# Side-chain substitutions in a minibinder against an IPT/TIG domain-containing protein

The target was an IPT/TIG domain-containing protein from Deinococcaceae.

Target sequence: MKRAIILLTLTATLAACAPTQTQTPMNVQVTPVLVQVSEATAPGGTVTVQGRHLGGPSTARIRLGATEDGRGGYLVPAANIVSWTDSKIVFTVPAGAPVGGGWLFIEVAGRQSTGLPYSVKSAQ

Starting binder sequence: MEIFKLKDPDGNTRYYIFFERDGKFYVKLVPASELENPDLDENVVPFSEKKMERMKEFYKEYQ

Backbone model:
């Protein structure tokens, strides 16, 4: 009785593990993906962005107030970047950033990320 | 009007409010304190219907 149950666990175990491992598809390595952003703040305020495949600051740029397809907007100066990792960016809103609603994008080695809606609050 | 709950990068609970006004589509990210009486005249972000549907699908899967 016991022997018939144990002998084929090898195949059943491997099959059960395979269907759940597709959380990081290969296509996100090419396009940076922005997942979430902290709430709207005024110039001088701190913004935190979480995402995937964000690269690093030497090859990357941040745009505020862009159109939904990432055109135009205001390029955040390098001096405003507090930290930048492949999964998380922290920057301060520049004094020259346009006030109001727009789209937040980054560019990594010339490739544009997905966008997030982001609003710059007026200073006063 | 459709509302999606999420955690922002600092771990705070926030809400995307997606709404339509005069045939145009908008989104605003608000804290929980603003949800009961949102100010939909300030800090809203306009965008296309196609982009709105893609964002809704993204955040349904994101949880």
């Amino acid at each position: 009785m016991k022997r018939a149950i144990i002998l084929l666990t090898l195949t059943a175990t491997l099959a059960a593990c395979a269907p759940t491992q597709t959380q990081t598809p290969m296509n996100v390595q090419v396009t940076p993906v922005l997942v979430q952003v902290s709430e709207a703040t005024a110039p001088g305020g701190t913004v935190t962005v979480q995402g995937r495949h964000l690269g690093g600051p030497s090859t990357a740029r941040i745009r505020l107030g862009a159109t939904e397809d990432g055109r135009g907007g205001y390029l955040v100066p390098a001096a405003n970047i507090v930290s930048w990792t492949d999964s998380k960016i922290v920057f301060t809103v520049p004094a020259g950033a346009p006030v109001g609603g727009g789209w937040l994008f980054i560019e990594v080695a010339g490739r544009q990320s997905t966008g997030l809606p982001y609003s710059v609050k007026s200073a006063q | 009007m459709e509302i999606f709950k999420l955690k922002d990068p600092d771990g705070n609970t926030r809400y995307y409010i997606f709404f339509e006004r005069d045939g145009k589509f908008y989104v605003k990210l608000v804290p929980a304190s603003e949800l009961e009486n949102p100010d939909l005249d300030e800090n809203v972000v306009p965008f296309s219907e196609k982009k709105m549907e893609r964002m809704k699908e993204f955040y349904k899967e994101y949880q």

All structures and outcomes were computed rather than measured, each effect coming from a comparison of predicted interfaces.

Round 1. With tyrosine in place of the binder's loop residue Asn43, the design was expected to bind more tightly. Asparagine had made a backbone hydrogen bond to target Ser119 and rested against Ser119 and Lys121. Tyrosine kept all that, reached target Val120 and hydrogen-bonded to Ser122, probably because its ring carries a polar tip farther along the target. The substitution was carried forward.

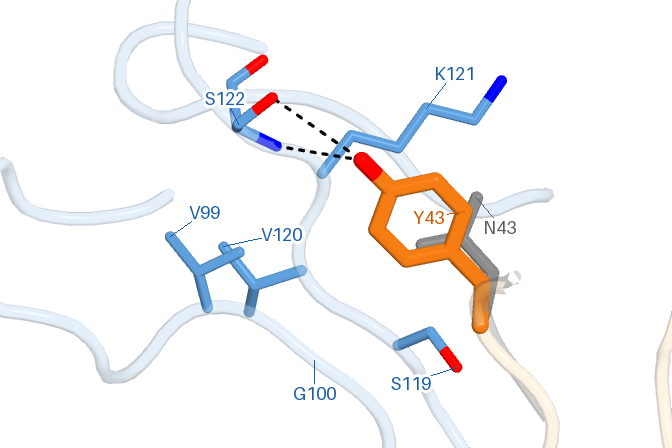
Tyrosine (orange) in place of Asn43 (gray), with target residues in blue, including Ser119, Val120, Lys121 and Ser122. In every panel, a dashed line is a polar contact in that particular model; only those that persist from model to model count as bonds in the text.

Round 2. If I had to sum up the prediction for alanine in place of Pro9 in a word, it would be neutral. From this loop, alanine touched the same target residues as proline (Gln36, Val37, Thr48, Val49 and Gln50) and added a backbone hydrogen bond to Gln50. The ring seemed dispensable, but with no clear gain, proline stayed.

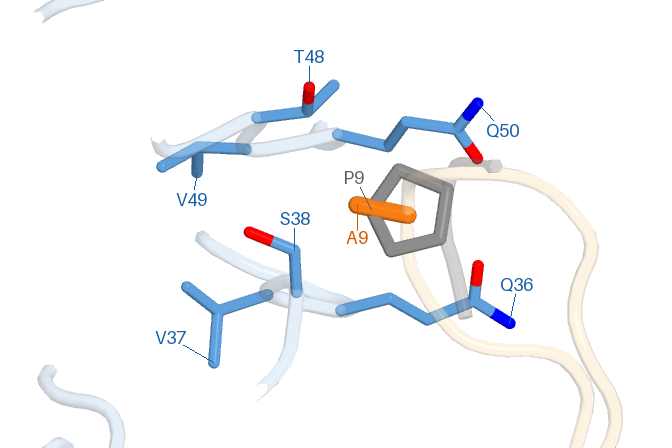
Alanine in place of Pro9, near target Gln36, Val37 and Thr48 to Gln50.

Round 3. Following the introduction of proline in place of Val44 and threonine in place of Val45, the design was predicted to bind far less tightly. In this loop, Val44 had only grazed the target, while Val45 lay against target Gly101, Gly102, Trp103 and Pro117. The variant could not be placed reliably, so no new contacts explained the loss, and both valines stayed.

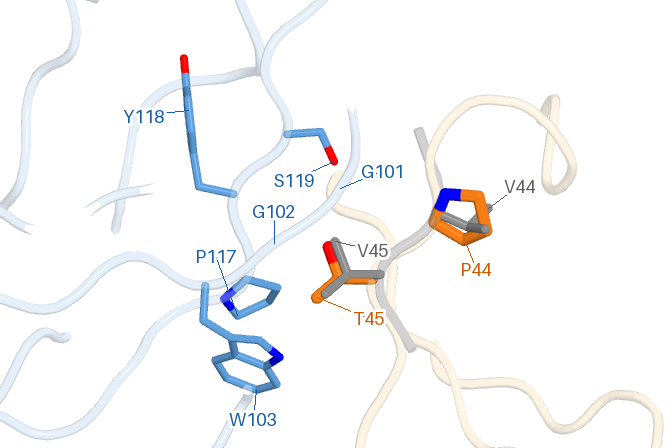
Proline and threonine in place of Val44 and Val45, with target Gly101 to Trp103 and Pro117 to Ser119.

Round 4. In the model, phenylalanine in place of Pro9 and leucine in place of Tyr16 rendered the binder less sticky toward the target. Phenylalanine added target Ser38 to proline's contacts, but leucine, on the second strand, lost tyrosine's hold on target Pro117. The salt bridge from binder Arg14 to target Glu39 also went. Either substitution could have been responsible, and neither was kept.

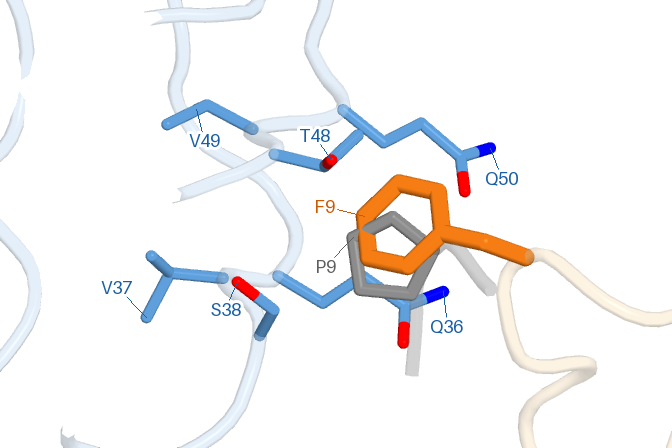
Phenylalanine in place of Pro9, near target Gln36 to Ser38 and Thr48 to Gln50.

Round 5. The model suggested that lysine in place of Arg14 and glutamine in place of Met55 hindered recognition of the target. Lysine, on the second strand, touched target Glu39 without arginine's salt bridge. Glutamine, in the helix, stayed on target Trp103 but traded packing on Pro117 for a hydrogen bond to the Gly115 backbone. Binder Tyr59 and Tyr62 also lost their hydrogen bonds, and the pair was dropped.

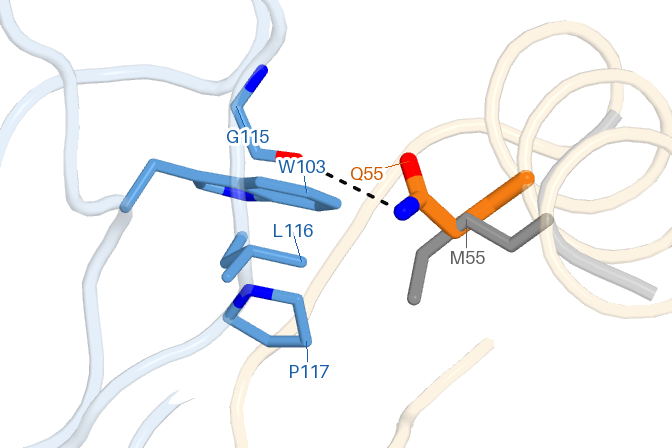
Glutamine in place of Met55, with target Trp103, Gly115, Leu116 and Pro117.

Round 6. Introduced alone, proline in place of Val44 compromised the predicted affinity. Neither residue made much contact, but neighbouring Tyr43 left target Val120 and met Val99 and Gly100. Proline's constrained backbone may have reshaped the loop, and valine stayed.

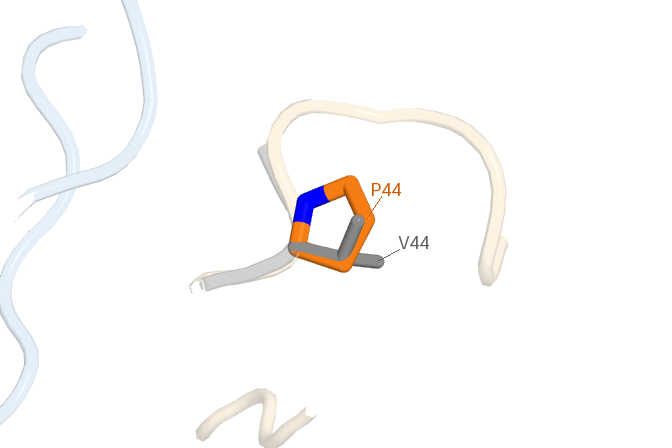
Proline in place of Val44, with no target residue near enough to draw.

Round 7. With threonine in place of Val45 and methionine in place of Phe47, the design was expected to bind far more tightly. Threonine, similar to valine in shape but bearing a hydroxyl, kept the packing on target Gly102, Trp103 and Pro117 and hydrogen-bonded to the Gly102 backbone. Methionine, in the same loop, lay on Trp103 as phenylalanine had. The credit could not be divided, and both were carried forward.

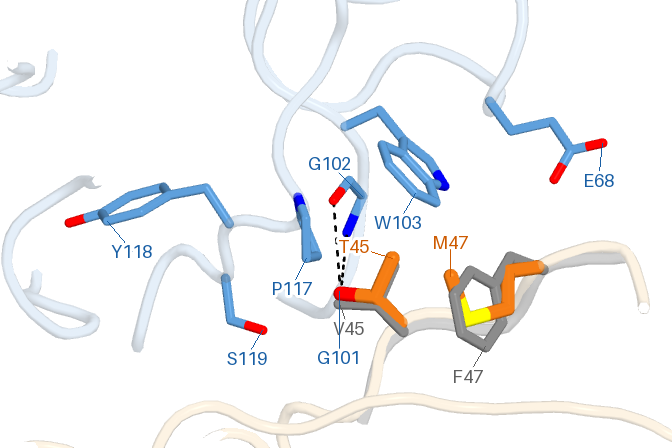
Threonine and methionine in place of Val45 and Phe47, near target Glu68, Gly102, Trp103 and Pro117.

Round 8. For isoleucine in place of Thr45 and threonine in place of Lys51, the prediction was, in a word, worse. Isoleucine reached target Gly101 and Tyr118 but forfeited the hydrogen bond to Gly102. In the helix, Thr51 stayed on target Trp103 and hydrogen-bonded to Glu68, where lysine had packed. Losing a positive charge beside that acid may also have mattered. Neither was kept.

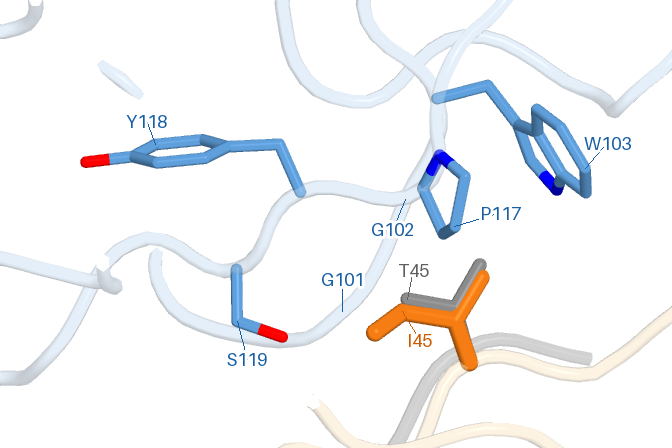
Isoleucine in place of Thr45, with target Gly101 to Trp103 and Pro117 to Ser119.

Round 9. Following a return to asparagine in place of Tyr43, the design was predicted to bind less tightly than the best design so far. Asparagine held only target Ser119, giving up Gly100, Val120, Lys121 and Ser122, and binder Thr45 lost its hydrogen bond. This again argued for the reach of tyrosine, which stayed.

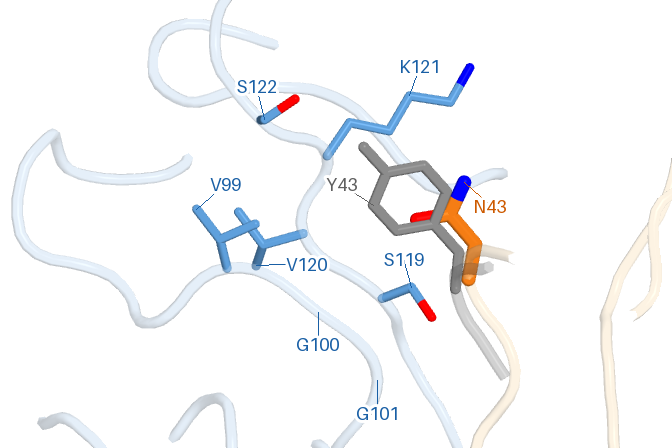
Asparagine in place of Tyr43, with target Val99 to Gly101 and Ser119 to Ser122.

Round 10. As modelled, tyrosine in place of Pro31 left the binder no more or less sticky. Proline, on the third strand, had scarcely reached target Glu39. Tyrosine packed against it and hydrogen-bonded to it, but binder Arg14 lost its salt bridge there. One partner for the carboxylate apparently displaced another, and proline was retained.

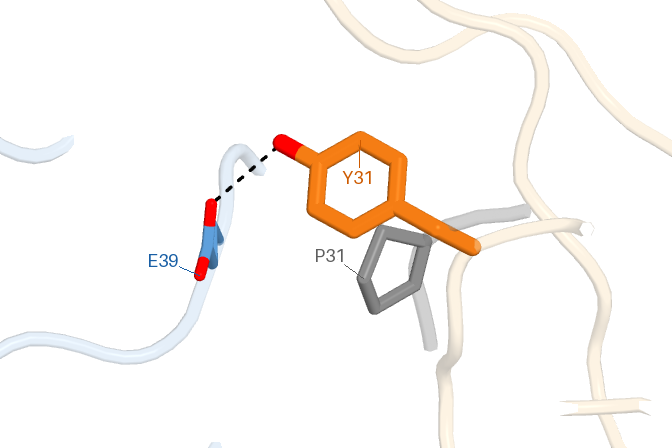
Tyrosine in place of Pro31, beside target Glu39.

Round 11. The model suggested that tyrosine in place of Arg14 hindered recognition. The ring rested on target Glu39 but offered no charge to pair with it. A new salt bridge from binder Asp10 to target Lys88 apparently did not compensate, and arginine stayed.

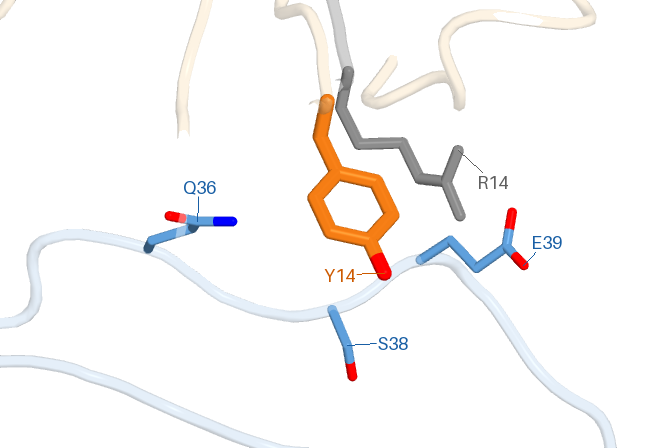
Tyrosine in place of Arg14, with target Gln36, Ser38 and Glu39.

Round 12. Introduced by itself, isoleucine in place of Thr45 lowered the computed affinity. Once more it touched additional target residues, Gly101 and Tyr118, while losing the hydrogen bond to Gly102. This glycine-rich stretch seemed to suit a small hydroxyl better than extra hydrocarbon, and threonine stayed.

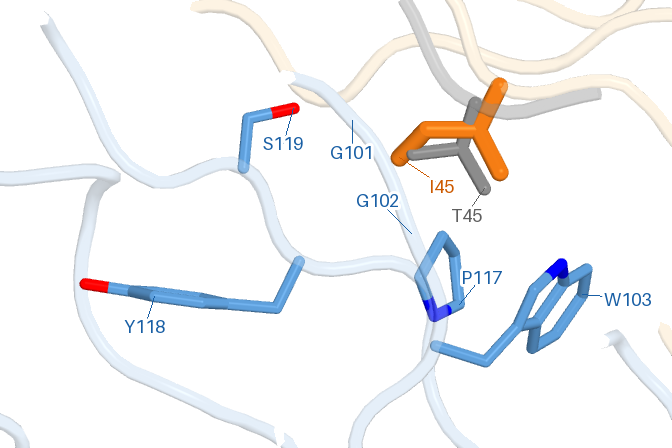
Isoleucine in place of Thr45, near target Gly101, Gly102, Trp103, Pro117 and Tyr118.

Round 13. With valine in place of Ser48, the design was expected to bind less tightly. This loop serine had hydrogen-bonded to target Glu68 through both backbone and side chain. Valine kept the backbone bond but set methyl groups against the acid, probably a poor exchange, and binder Thr45 lost its hydrogen bond too. Serine was retained.

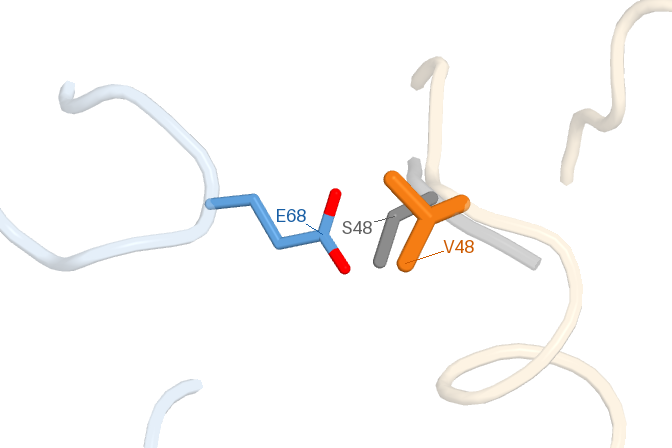
Valine in place of Ser48, beside target Glu68.

Round 14. For phenylalanine in place of both Tyr43 and Met47, I would sum up the prediction as far worse. Lacking the hydroxyl, Phe43 lost the hydrogen bond to target Ser122 and packed only on Val99 and Lys121, though its backbone bond to Ser119 survived. Phe47 kept target Trp103 and added Glu68. The visible losses lay at position 43, but either substitution could have contributed, and both were dropped.

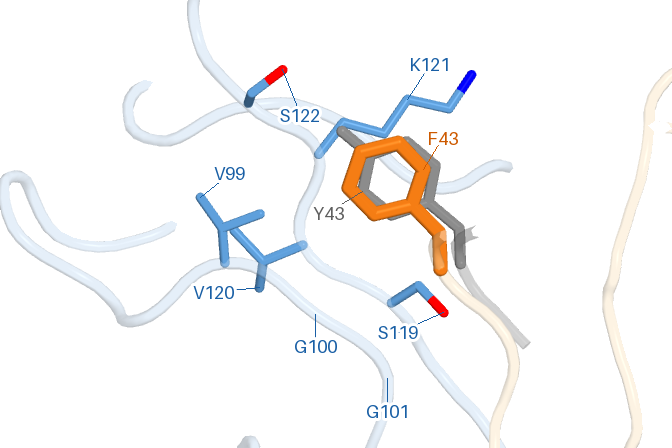
Phenylalanine in place of Tyr43, with target Val99 to Gly101 and Ser119 to Ser122.

Round 15. After serine was put in place of Phe58 and aspartate in place of Tyr59, the design was predicted to bind far less tightly. From the helix, Phe58 had covered target Val35 and Tyr59 had hydrogen-bonded to its backbone. Neither short, polar replacement kept a lasting contact, and binder Pro9 lost much of its packing. The aromatic pair, which probably helped seat the binder, stayed.

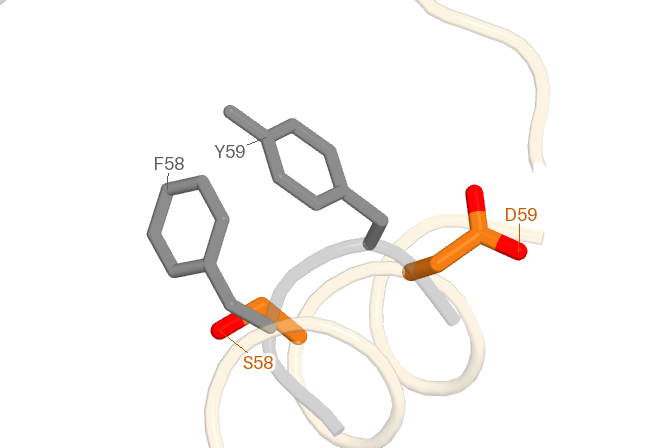
Serine and aspartate in place of Phe58 and Tyr59, with the old binder overlaid on the new pose and no target residue near enough to draw.

Round 16. In the model, methionine in place of Pro9 rendered the binder stickier. It touched only target Gln50, making a backbone hydrogen bond there. Elsewhere, binder Asp10 formed a salt bridge with target Lys88, and binder Arg14 and Leu29 met target Ser38 and Val37 respectively, although binder Thr45 lost its hydrogen bond. Alanine had bonded to Gln50 without benefit, so the wider resettling may have mattered more. Methionine was carried forward.

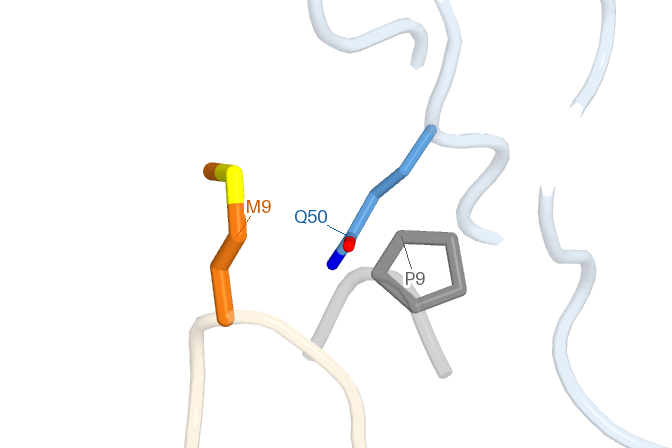
Methionine in place of Pro9, beside target Gln50, with the old binder overlaid on the new pose.

Round 17. The model suggested that aspartate in place of Tyr62 had little effect on recognition. Near the helix end, tyrosine had leaned on target Val35 and hydrogen-bonded to Gln36, whereas aspartate held nothing consistently. Binder Asp10 gained a hydrogen bond to target Gln50, but the contacts did not clearly explain the tolerance. Tyrosine stayed.

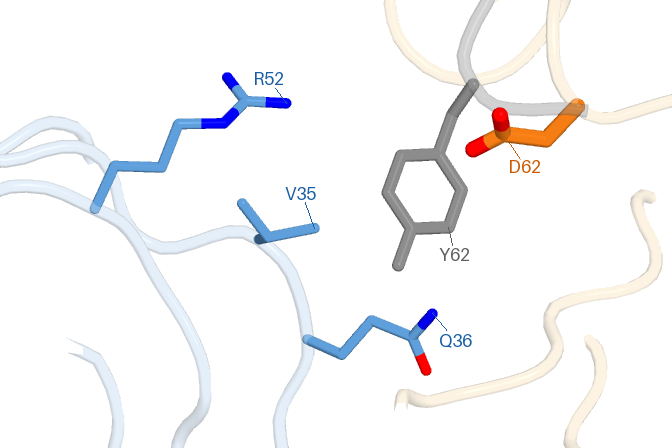
Aspartate in place of Tyr62, with target Val35, Gln36 and Arg52.

Round 18. Introduced into the best design so far, glutamine in place of Thr45 compromised the predicted affinity. It kept threonine's packing, added target Gly101 and hydrogen-bonded to Ser119 and the Tyr118 backbone, while binder Tyr43 slipped off target Val120. These contacts hardly explained the loss, though a long, flexible side chain may have been costly to fit here. Threonine stayed.

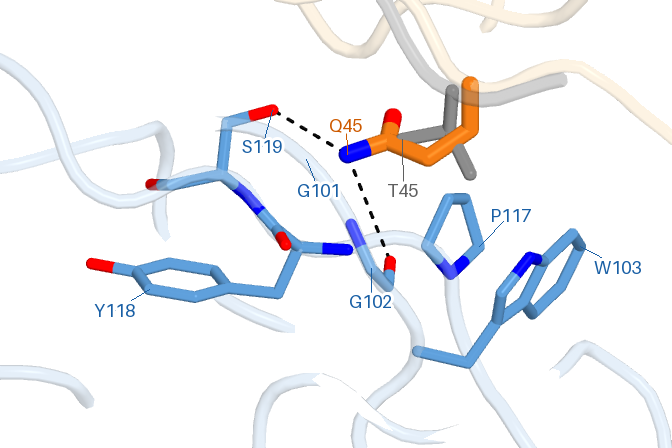
Glutamine in place of Thr45, with target Gly101 to Trp103 and Pro117 to Ser119.

Round 19. With threonine in place of Leu29 and methionine in place of Tyr59, the design was expected to bind less tightly. Leu29, on the third strand, had lain against target Val37 and Glu39, and Tyr59 had bonded to the target's Val35 backbone. Neither replacement held a contact, and binder Asp10 and Arg14 lost their salt bridges. The two effects could not be separated, and the pair was dropped.

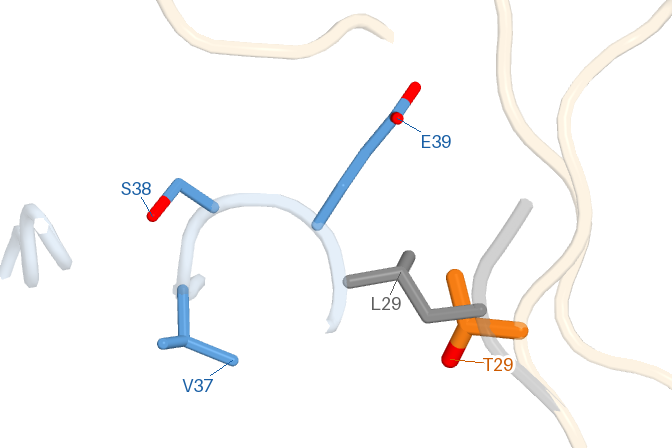
Threonine in place of Leu29, with target Val37, Ser38 and Glu39.

The best design overall came from round 16. It carried Met9, Tyr43, Thr45 and Met47, had a confidently modelled interface, and was predicted to bind far better than the start.

Final binder sequence: MEIFKLKDMDGNTRYYIFFERDGKFYVKLVPASELENPDLDEYVTPMSEKKMERMKEFYKEYQ

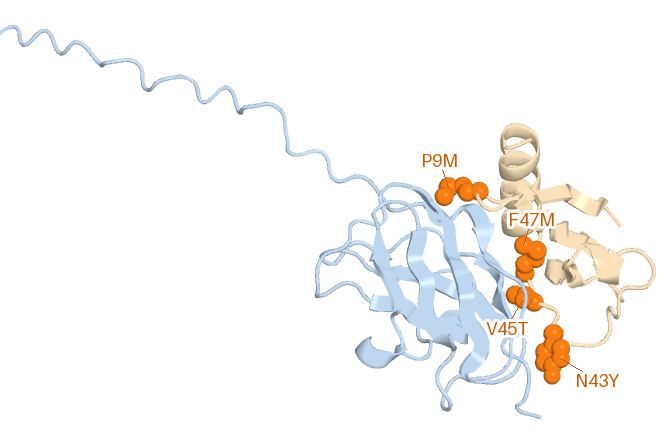
The final complex, with the target pale blue, the binder pale orange and the side chains that differ from the start as orange spheres.

In the binder's loop around positions 43 to 48, the predictions favored hydroxyl-bearing side chains of suitable length: tyrosine at 43 along target Ser119 to Ser122, compact threonine at 45 against target Gly102, Trp103 and Pro117, and serine at 48 for target Glu68. Methionine at 47, on target Trp103, was favored only as part of a pair. Elsewhere they favored methionine at 9 beside target Gln50 and arginine at 14 opposite target Glu39.

Paired substitutions suggested, less firmly, keeping binder Tyr16 and Met55 on target Pro117, Leu29 on target Val37, and the aromatics at 58 and 59 by target Val35, while position 62 tolerated aspartate. The predictions disfavored proline at 44, isoleucine or glutamine at 45, valine at 48 and an uncharged ring at 14. Extra contacts alone did not reliably improve a design, and the fit of each side chain's size and polarity to its site seemed to count for more.